# Seminar: Building a Binder Against a Greasy Helix Patch Beside an Acidic Strand

The target is a polymerase nucleotidyl transferase domain-containing protein from Eubacteriales, and its site poses a mixed chemical problem. One side is greasy: helix residues Trp61, Trp64, Leu67 and Leu71. Beside it runs a strand, Ile78 to Tyr83, whose backbone can pair with a partner strand. Scattered around both are acids, among them Asp45, Glu65, Asp69, Glu76, Glu79 and Glu87. A binder has to cover the grease without mishandling the charge.

Nobody measured binding here; the structures and the effects I describe were all computed by a structure prediction model.

Target sequence: MPQTSNRVNEIVRQYLSALSQNGVPIQAAYLFGSQAKGTAGPYSDIDLIVISKAFKDMPQWRRWEILGDALAEVMEPIEVRGYTPEEIDQAQKQRAGFLYEILSGPETVEYRL

Our starting binder was a 64-residue miniprotein with an acidic leading tail, two strands and a long helix. Its strand residue Val12 paired, backbone to backbone, with the target's Val80, while Phe23, Phe52 and Leu56 covered Trp64.

Starting binder: DDDDEEDESMYVVFDPERNELRFYLKPGDDAFEFTLDLGGPRDDYAEFFRRFRRELEEYLRRRR

Computed backbone of the complex, before any changes:
Amino acid sequence: MPQTSNRVNEIVRQYLSALSQNGVPIQAAYLFGSQAKGTAGPYSDIDLIVISKAFKDMPQWRRWEILGDALAEVMEPIEVRGYTPEEIDQAQKQRAGFLYEILSGPETVEYRL
Amino acid sequence: DDDDEEDESMYVVFDPERNELRFYLKPGDDAFEFTLDLGGPRDDYAEFFRRFRRELEEYLRRRR
Repeated sequence: MPQTSNRVNEIVRQYLSALSQNGVPIQAAYLFGSQAKGTAGPYSDIDLIVISKAFKDMPQWRRWEILGDALAEVMEPIEVRGYTPEEIDQAQKQRAGFLYEILSGPETVEYRL
Repeated sequence: DDDDEEDESMYVVFDPERNELRFYLKPGDDAFEFTLDLGGPRDDYAEFFRRFRRELEEYLRRRR
């Protein structure tokens, strides 16, 4: 598969670094959607999933606040969702649903940190 | 039953044209959206997140 553009990769790494600097350890991230498929236009958002153990011990609104704080730092057009490793494991065991389809998608790009 | 369909999506987006964060919860239909203007006074952020938390908790309560 062709690689995601260097600019998109840099933006993703910027965002993940901002989360890590804010005390949110990142186990993995996945790029999906038009950027991952190579069908993105010049104004397409970056569709990202972030996986962190830190999300397990906090209320759901805190997860959104943390994701948003990092977005306000980098100010790039990212659409981001956050999950725990346990939520990922459960989706893979169920072998169905939105999250499973993203994780099993042939165009999905994994970032390891 | 077969309850393995579309997962509930919680996500946040930065809109560079409006300099805004938008917080979404979309379980198939647009059900919850909350917007923070990043150009506003910093003193408003604490009030914004209190309202955001209250509205989100109310929304989630209704869905149970």

Each round put one or more swaps into the incumbent, the best design so far.

1. Round one paired p.Asp4Pro with p.Met10Ala. In the starting binder, Asp4 sat in the leading loop without a steady contact, and Met10, at the end of that loop, lay against the target's Gln60 and Trp64. The pair was predicted to be neutral, so the incumbent stayed as it was. Pro4 still touched nothing steadily, and Ala10 kept Trp64 but lost Gln60. The shorter side chain probably reaches less of the target, though that cost did not show here.

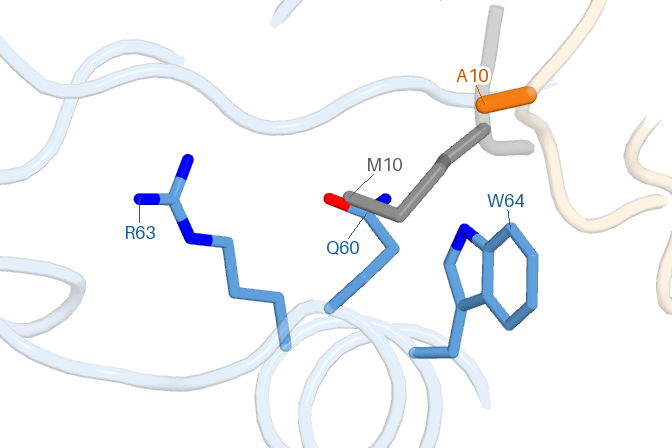
Binder swap p.Met10Ala near the target's Gln60, Arg63 and Trp64, with the old side chain in gray, the new one in orange and the target's residues in blue. The close-ups each come from a single predicted structure, whose polar contacts are dashed; the text goes by what most predictions agree on, which may be fewer bonds.

2. Next came p.Asn19Val, on the second strand, with p.Arg53Phe, on the helix. Asn19 had only grazed the target's Met75, while Arg53 rested on Trp61. The double variant was expected to be a much weaker binder, and it was dropped. The model offered no trustworthy placement for it, so there were no new contacts to read and no way to say which swap did the harm.

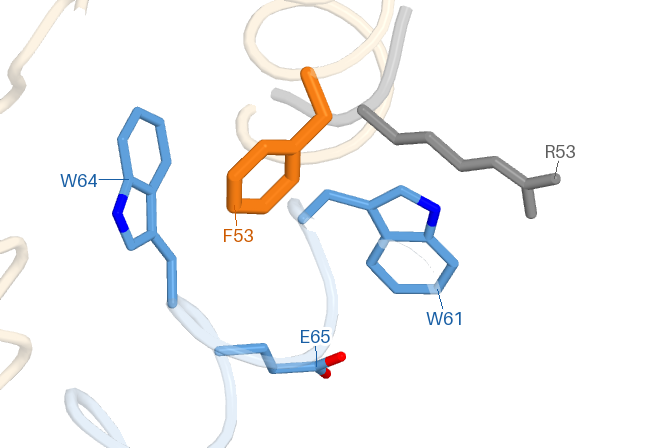
Binder swap p.Arg53Phe, laid onto the earlier design's pose, with the target's Trp61, Trp64 and Glu65.

3. Then we tried p.Val13Arg, on the first strand, together with p.Phe49Trp, on the helix. Val13 had packed on the target's Glu79, and Phe49 on its Glu65. This combination was predicted to be beneficial and became the incumbent, carrying both swaps. Arg13 kept Glu79 and formed a salt bridge with Asp45; Trp49 kept Glu65 and added packing and a hydrogen bond to Asp69. Leu56 let go of Trp64. A positive side chain between two acids is a likely part of the gain, but the swaps were not separated.

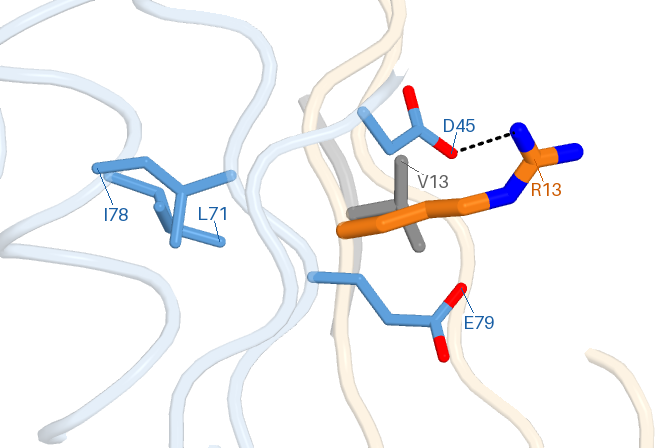
Binder swap p.Val13Arg beside the target's Asp45, Leu71, Ile78 and Glu79.

4. Three swaps went in together: p.Val12Leu, p.Phe32Pro and p.Arg53Lys. Val12 had packed on the target's Leu67, Gly68 and Leu71, Phe32 on Trp64, and Arg53 on Trp61. Again the design was expected to be a stronger binder, and all three swaps were carried forward. Leu12 kept the backbone pairing with Val80 and reached Trp64 as well as Leu67. Lys53 still lay on Trp61, whereas Pro32 had no steady contact. Elsewhere, Met10's backbone picked up a hydrogen bond to Arg81. Leucine's larger greasy side chain may have helped, though the credit is shared.

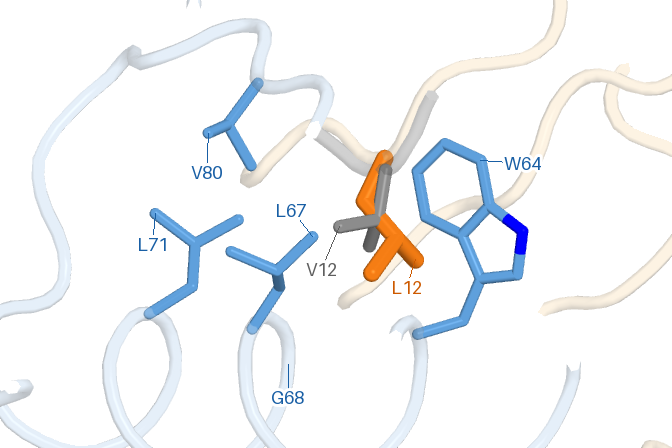
Binder swap p.Val12Leu with the target's Trp64, Leu67, Gly68, Leu71 and Val80.

5. Round five combined p.Phe14Tyr, on the first strand, with p.Leu56Lys, on the helix. Phe14 packed on the target's Leu71, Met75 and Glu76 and paired through its backbone with Ile78; Leu56 covered Gln60 and Trp61. The prediction was strongly deleterious, and the incumbent held. Tyr14 reproduced every contact of Phe14, but Lys56 merely grazed Gln60, and the neighboring Glu57 lost its hold on Trp61. That points, without proof, to the charged lysine being a poor stand-in for leucine against Trp61.

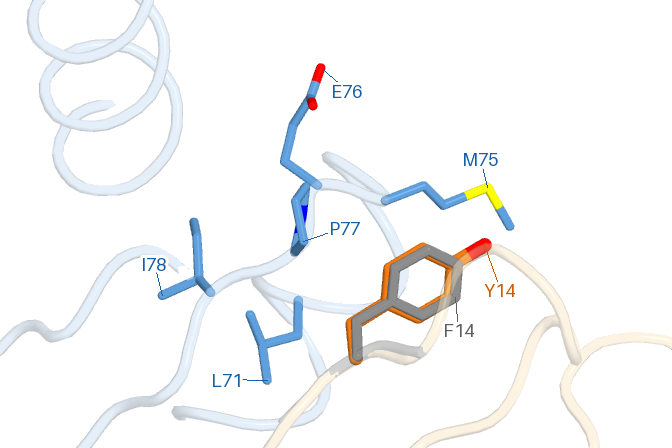
Binder swap p.Phe14Tyr among the target's Leu71, Met75, Glu76, Pro77 and Ile78.

6. Here p.Met10Leu was joined by p.Phe14Arg. Met10 packed on the target's Trp64 and used its backbone to hydrogen-bond Arg81, while Phe14 held the same neighbors as in the previous round. The pair was expected to be a far weaker binder and was set aside. Its modelled placement was too uncertain to read contacts from. Arginine does give up the aromatic ring that faced Leu71 and Met75, a plausible cause, but Leu10 was never tested apart from it.

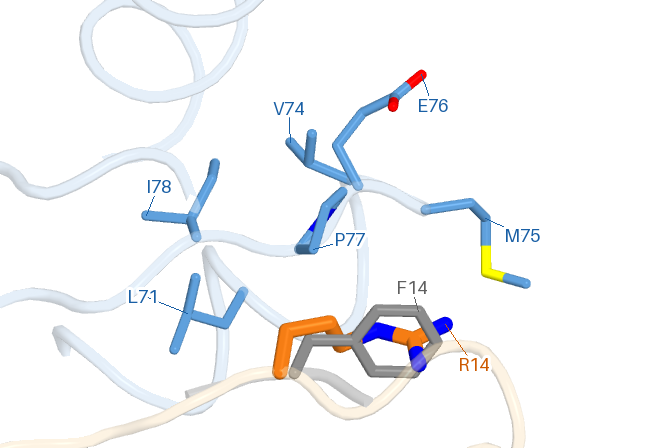
Binder swap p.Phe14Arg near the target's Leu71, Val74, Met75, Glu76, Pro77 and Ile78.

7. Two neighbors on the first strand changed at once: p.Arg13Tyr and p.Phe14Trp. Arg13 held its salt bridge to the target's Asp45 and packed on Glu79; Phe14 sat against Leu71, Met75 and Glu76. Predicted to be severely deleterious, the variant went no further. Once more the model could not settle on a placement. Tyrosine cannot supply arginine's positive charge to Asp45, which may matter, but tryptophan's extra bulk next door could equally be to blame.

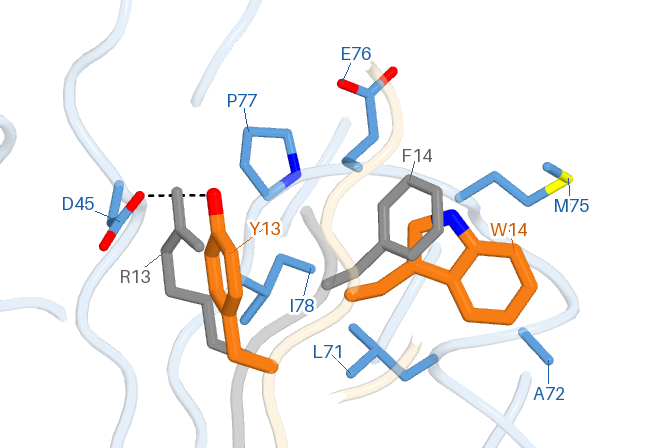
Binder swaps p.Arg13Tyr and p.Phe14Trp with the target's Asp45, Leu71, Ala72, Met75, Glu76, Pro77 and Ile78.

8. Another triple followed: p.Pro16Ala, p.Phe23Leu and p.Tyr45His. Pro16 packed on the target's Pro77, Phe23 on Trp64, and Tyr45 only brushed Ala72. The model expected a much weaker binder, so none of the three was kept. Ala16 and His45 had no steady contacts, while Leu23 still met Trp64. Leu38 also came away from Met75. Leucine lacks phenylalanine's aromatic ring, which may suit Trp64 less well, but three swaps at once leave the cause open.

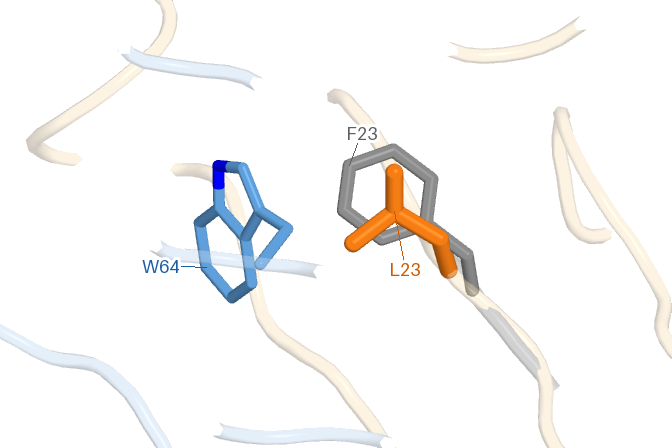
Binder swap p.Phe23Leu against the target's Trp64.

9. Now p.Tyr11Asn, p.Phe14Leu and p.Leu56Tyr. Tyr11 packed on the target's Glu79 and Arg81, Phe14 on Leu71, Met75 and Glu76, and Leu56 on Gln60 and Trp61. Taken together they were predicted to be strongly deleterious, and the incumbent survived. Yet Asn11 kept both neighbors and gained a hydrogen bond to Glu79, and Leu14 and Tyr56 kept everything listed for their predecessors. Only Leu38's touch on Ala72 disappeared. These contacts do not explain so large a drop.

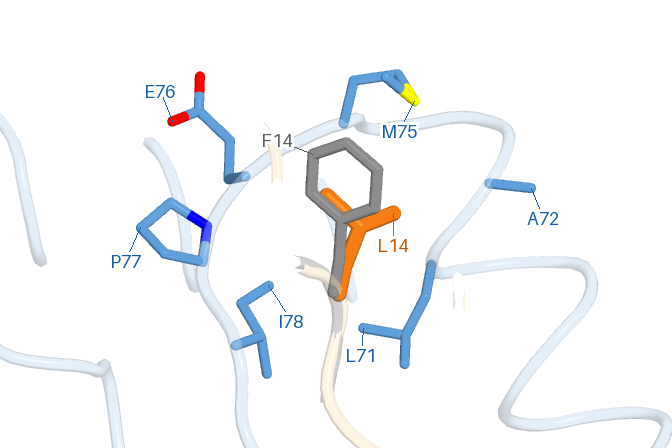
Binder swap p.Phe14Leu with the target's Leu71, Ala72, Met75, Glu76, Pro77 and Ile78.

10. p.Glu6Pro, in the leading loop, was tried with p.Phe14Tyr, now back in different company. Glu6 had no steady contact, and Phe14 was placed as before. This pair was predicted to be beneficial, and both swaps joined the incumbent. Pro6 packed on the target's Tyr83, Glu87, Gln90 and Leu99; Asp7's backbone hydrogen-bonded Tyr83, and Glu8 reached Leu99. Tyr14 kept Met75, Glu76 and the pairing with Ile78 but gave up Leu71. Removing a negative charge near Glu87 probably helped the loop settle.

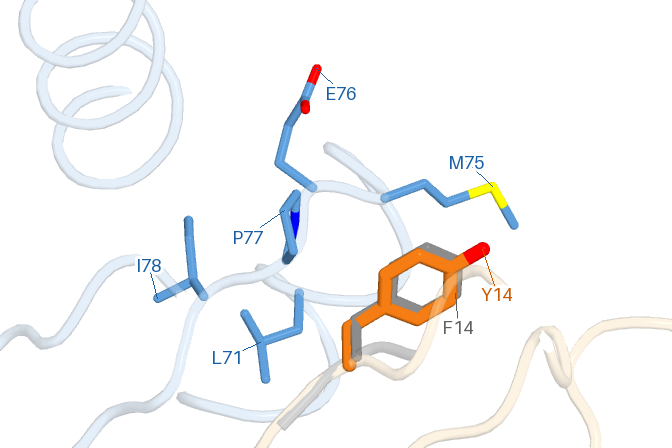
Binder swap p.Phe14Tyr, in the round with p.Glu6Pro, near the target's Leu71, Met75, Glu76, Pro77 and Ile78.

11. p.Asp2Tyr, near the start of the tail, came with a return of p.Met10Ala. Asp2 touched nothing steadily; Met10 packed on the target's Trp64 and hydrogen-bonded Arg81 through its backbone. The result was expected to be a weaker binder, and the incumbent stayed. Tyr2 found no steady contact, and Ala10 kept both of Met10's. The visible cost lay in the loop, where Pro6 lost Tyr83, Glu87 and Leu99 despite new backbone bonds from Glu8 and Ser9. Which swap disturbed it is unclear.

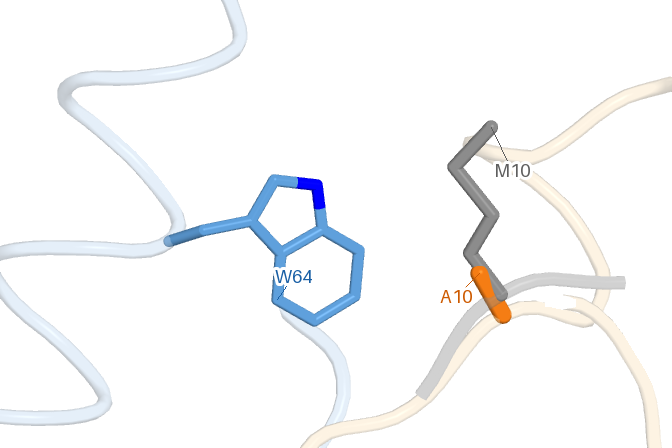
Binder swap p.Met10Ala, in the round with p.Asp2Tyr, against the target's Trp64.

12. p.Glu20Ala, on the second strand, was paired with p.Leu60Phe, late in the helix. Glu20 had no steady contact, and Leu60 packed on the target's Gln60. Together they were predicted to be deleterious, and neither was kept. Ala20 remained without contacts and Phe60 still lay on Gln60. Pro6 lost Glu87 and Leu99, and Asp7 its bond to Tyr83, far from either swap in sequence. The contacts show what slipped but not why.

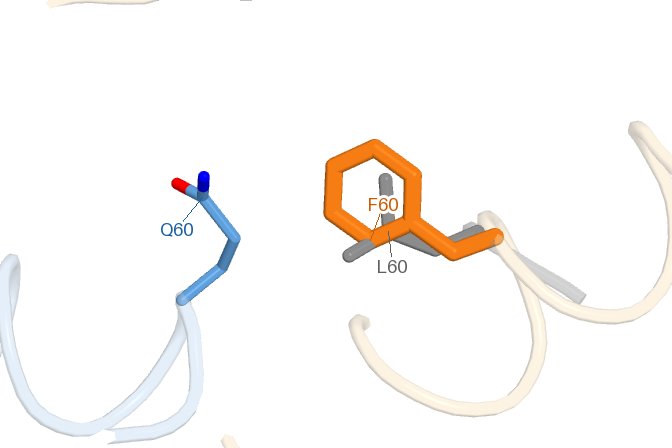
Binder swap p.Leu60Phe beside the target's Gln60.

13. p.Asp4Leu joined p.Met10Ala. Asp4 now grazed the target's Glu86, Glu87 and Gln90, and Met10 was placed as in round eleven. The model expected a weaker binder; the incumbent was unchanged. Leu4 had no steady contact, while Ala10 again kept Trp64 and the backbone bond to Arg81. Pro6 again released Tyr83, Glu87 and Leu99. Alanine's smaller side chain may anchor the loop less well, but a different tail swap came with it each time.

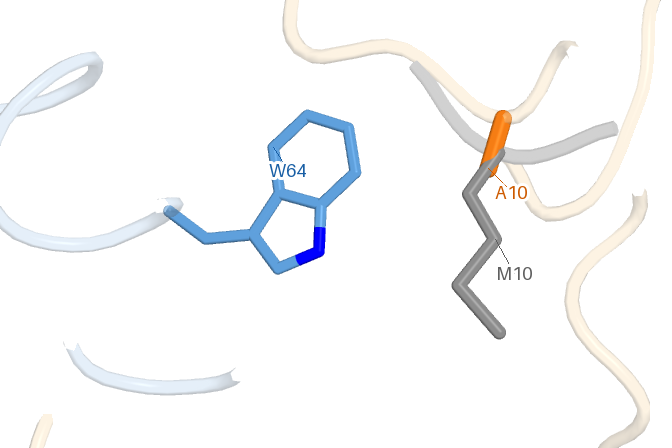
Binder swap p.Met10Ala, in the round with p.Asp4Leu, with the target's Trp64.

14. Two strand residues over the greasy patch were changed: p.Leu12Phe and p.Leu21Glu. Leu12 packed on the target's Trp64, Leu67 and Leu71, and Leu21 on Gly68 and Leu71. The forecast was a far weaker binder, and both were discarded. Phe12 kept its backbone pairing with Val80 but exchanged Leu67 for Gly68; Glu21 touched Gly68 and Ala72, no longer Leu71. A charged side chain on a greasy surface is the likelier problem, though Phe12 is not cleared.

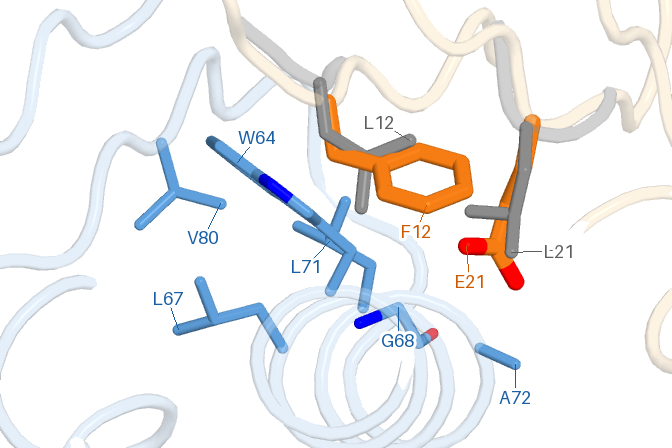
Binder swaps p.Leu12Phe and p.Leu21Glu over the target's Trp64, Leu67, Gly68, Leu71, Ala72 and Val80.

15. p.Glu8Leu, in the loop, accompanied p.Phe52Tyr, on the helix. Glu8's side chain hydrogen-bonded the backbone of the target's Phe98 and packed on Phe98 and Leu99; Phe52 lay on Trp61 and Trp64. The pair was predicted to be strongly deleterious and was rejected. Leu8 moved to Tyr83, and Tyr52 held nothing steadily. Leucine's side chain cannot make glutamate's hydrogen bond, but the loss of Phe52's contacts may weigh as much.

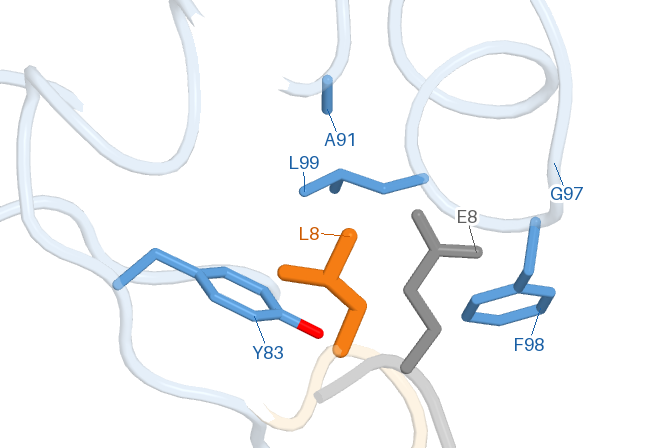
Binder swap p.Glu8Leu near the target's Tyr83, Ala91, Gly97, Phe98 and Leu99.

16. Finally, p.Glu8Lys was combined with p.Lys53Arg. Glu8 held Phe98 and Leu99 as just described, and Lys53 packed on the target's Trp61. This, too, was expected to be a weaker binder, so the incumbent stood. Lys8 made only faint contact around Arg81, Tyr83, Gln94 and Phe98, while Arg53 stayed on Trp61. Reversing the charge at position 8, close to Arg81, is a reasonable suspect.

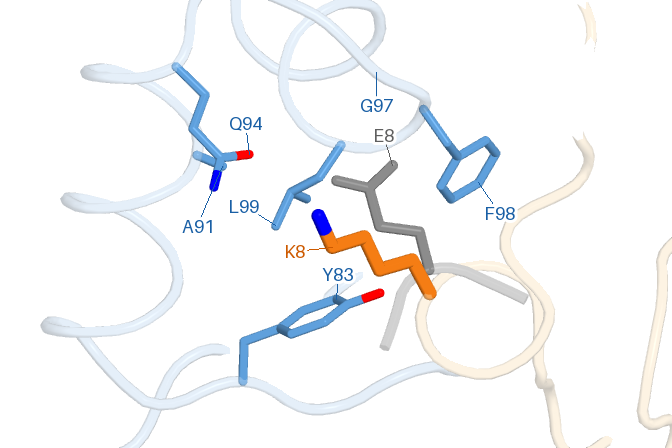
Binder swap p.Glu8Lys with the target's Tyr83, Ala91, Gln94, Gly97, Phe98 and Leu99.

The overall best was therefore the design from round ten, expected to be a far stronger binder than the start. It carries p.Glu6Pro, p.Val12Leu, p.Val13Arg, p.Phe14Tyr, p.Phe32Pro, p.Phe49Trp and p.Arg53Lys.

Final binder: DDDDEPDESMYLRYDPERNELRFYLKPGDDAPEFTLDLGGPRDDYAEFWRRFKRELEEYLRRRR

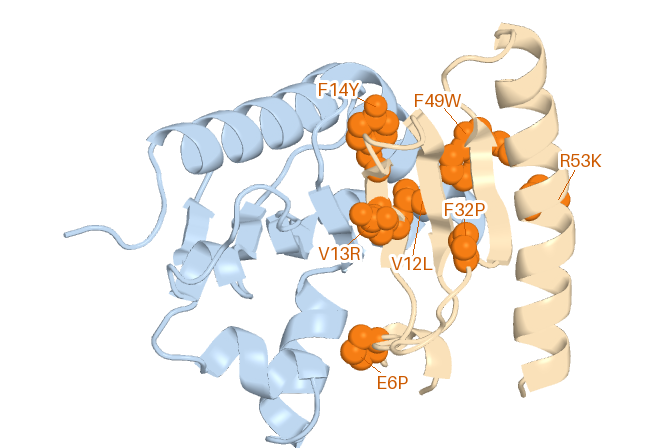
The whole final complex, with the target in pale blue, the binder in pale orange and the side chains that differ from the start as orange spheres.

What does this target want from a binder? The predictions favor a greasy core over Trp61, Trp64, Leu67 and Leu71, built from Leu12, Leu21, Phe23, Phe52 and Leu56. Avoid charge at 21 and 56, where glutamate and lysine each sat in a much weaker design, though never alone. Position 13 favors arginine, facing Asp45 and Glu79. Position 14 favors an aromatic ring of moderate size: phenylalanine and tyrosine both served in incumbents, while arginine, tryptophan and leucine appeared only in designs that fell far behind. Position 49 favors tryptophan, and position 53 accepts a long, positive side chain on Trp61.

In the loop, proline at 6 and glutamate at 8 look worth keeping, the first against Tyr83 and Leu99, the second holding Phe98's backbone. Methionine at 10 seems the safer choice, since alanine was neutral once and accompanied weaker designs twice. Most swaps traveled in company, so treat these as leads to test one at a time.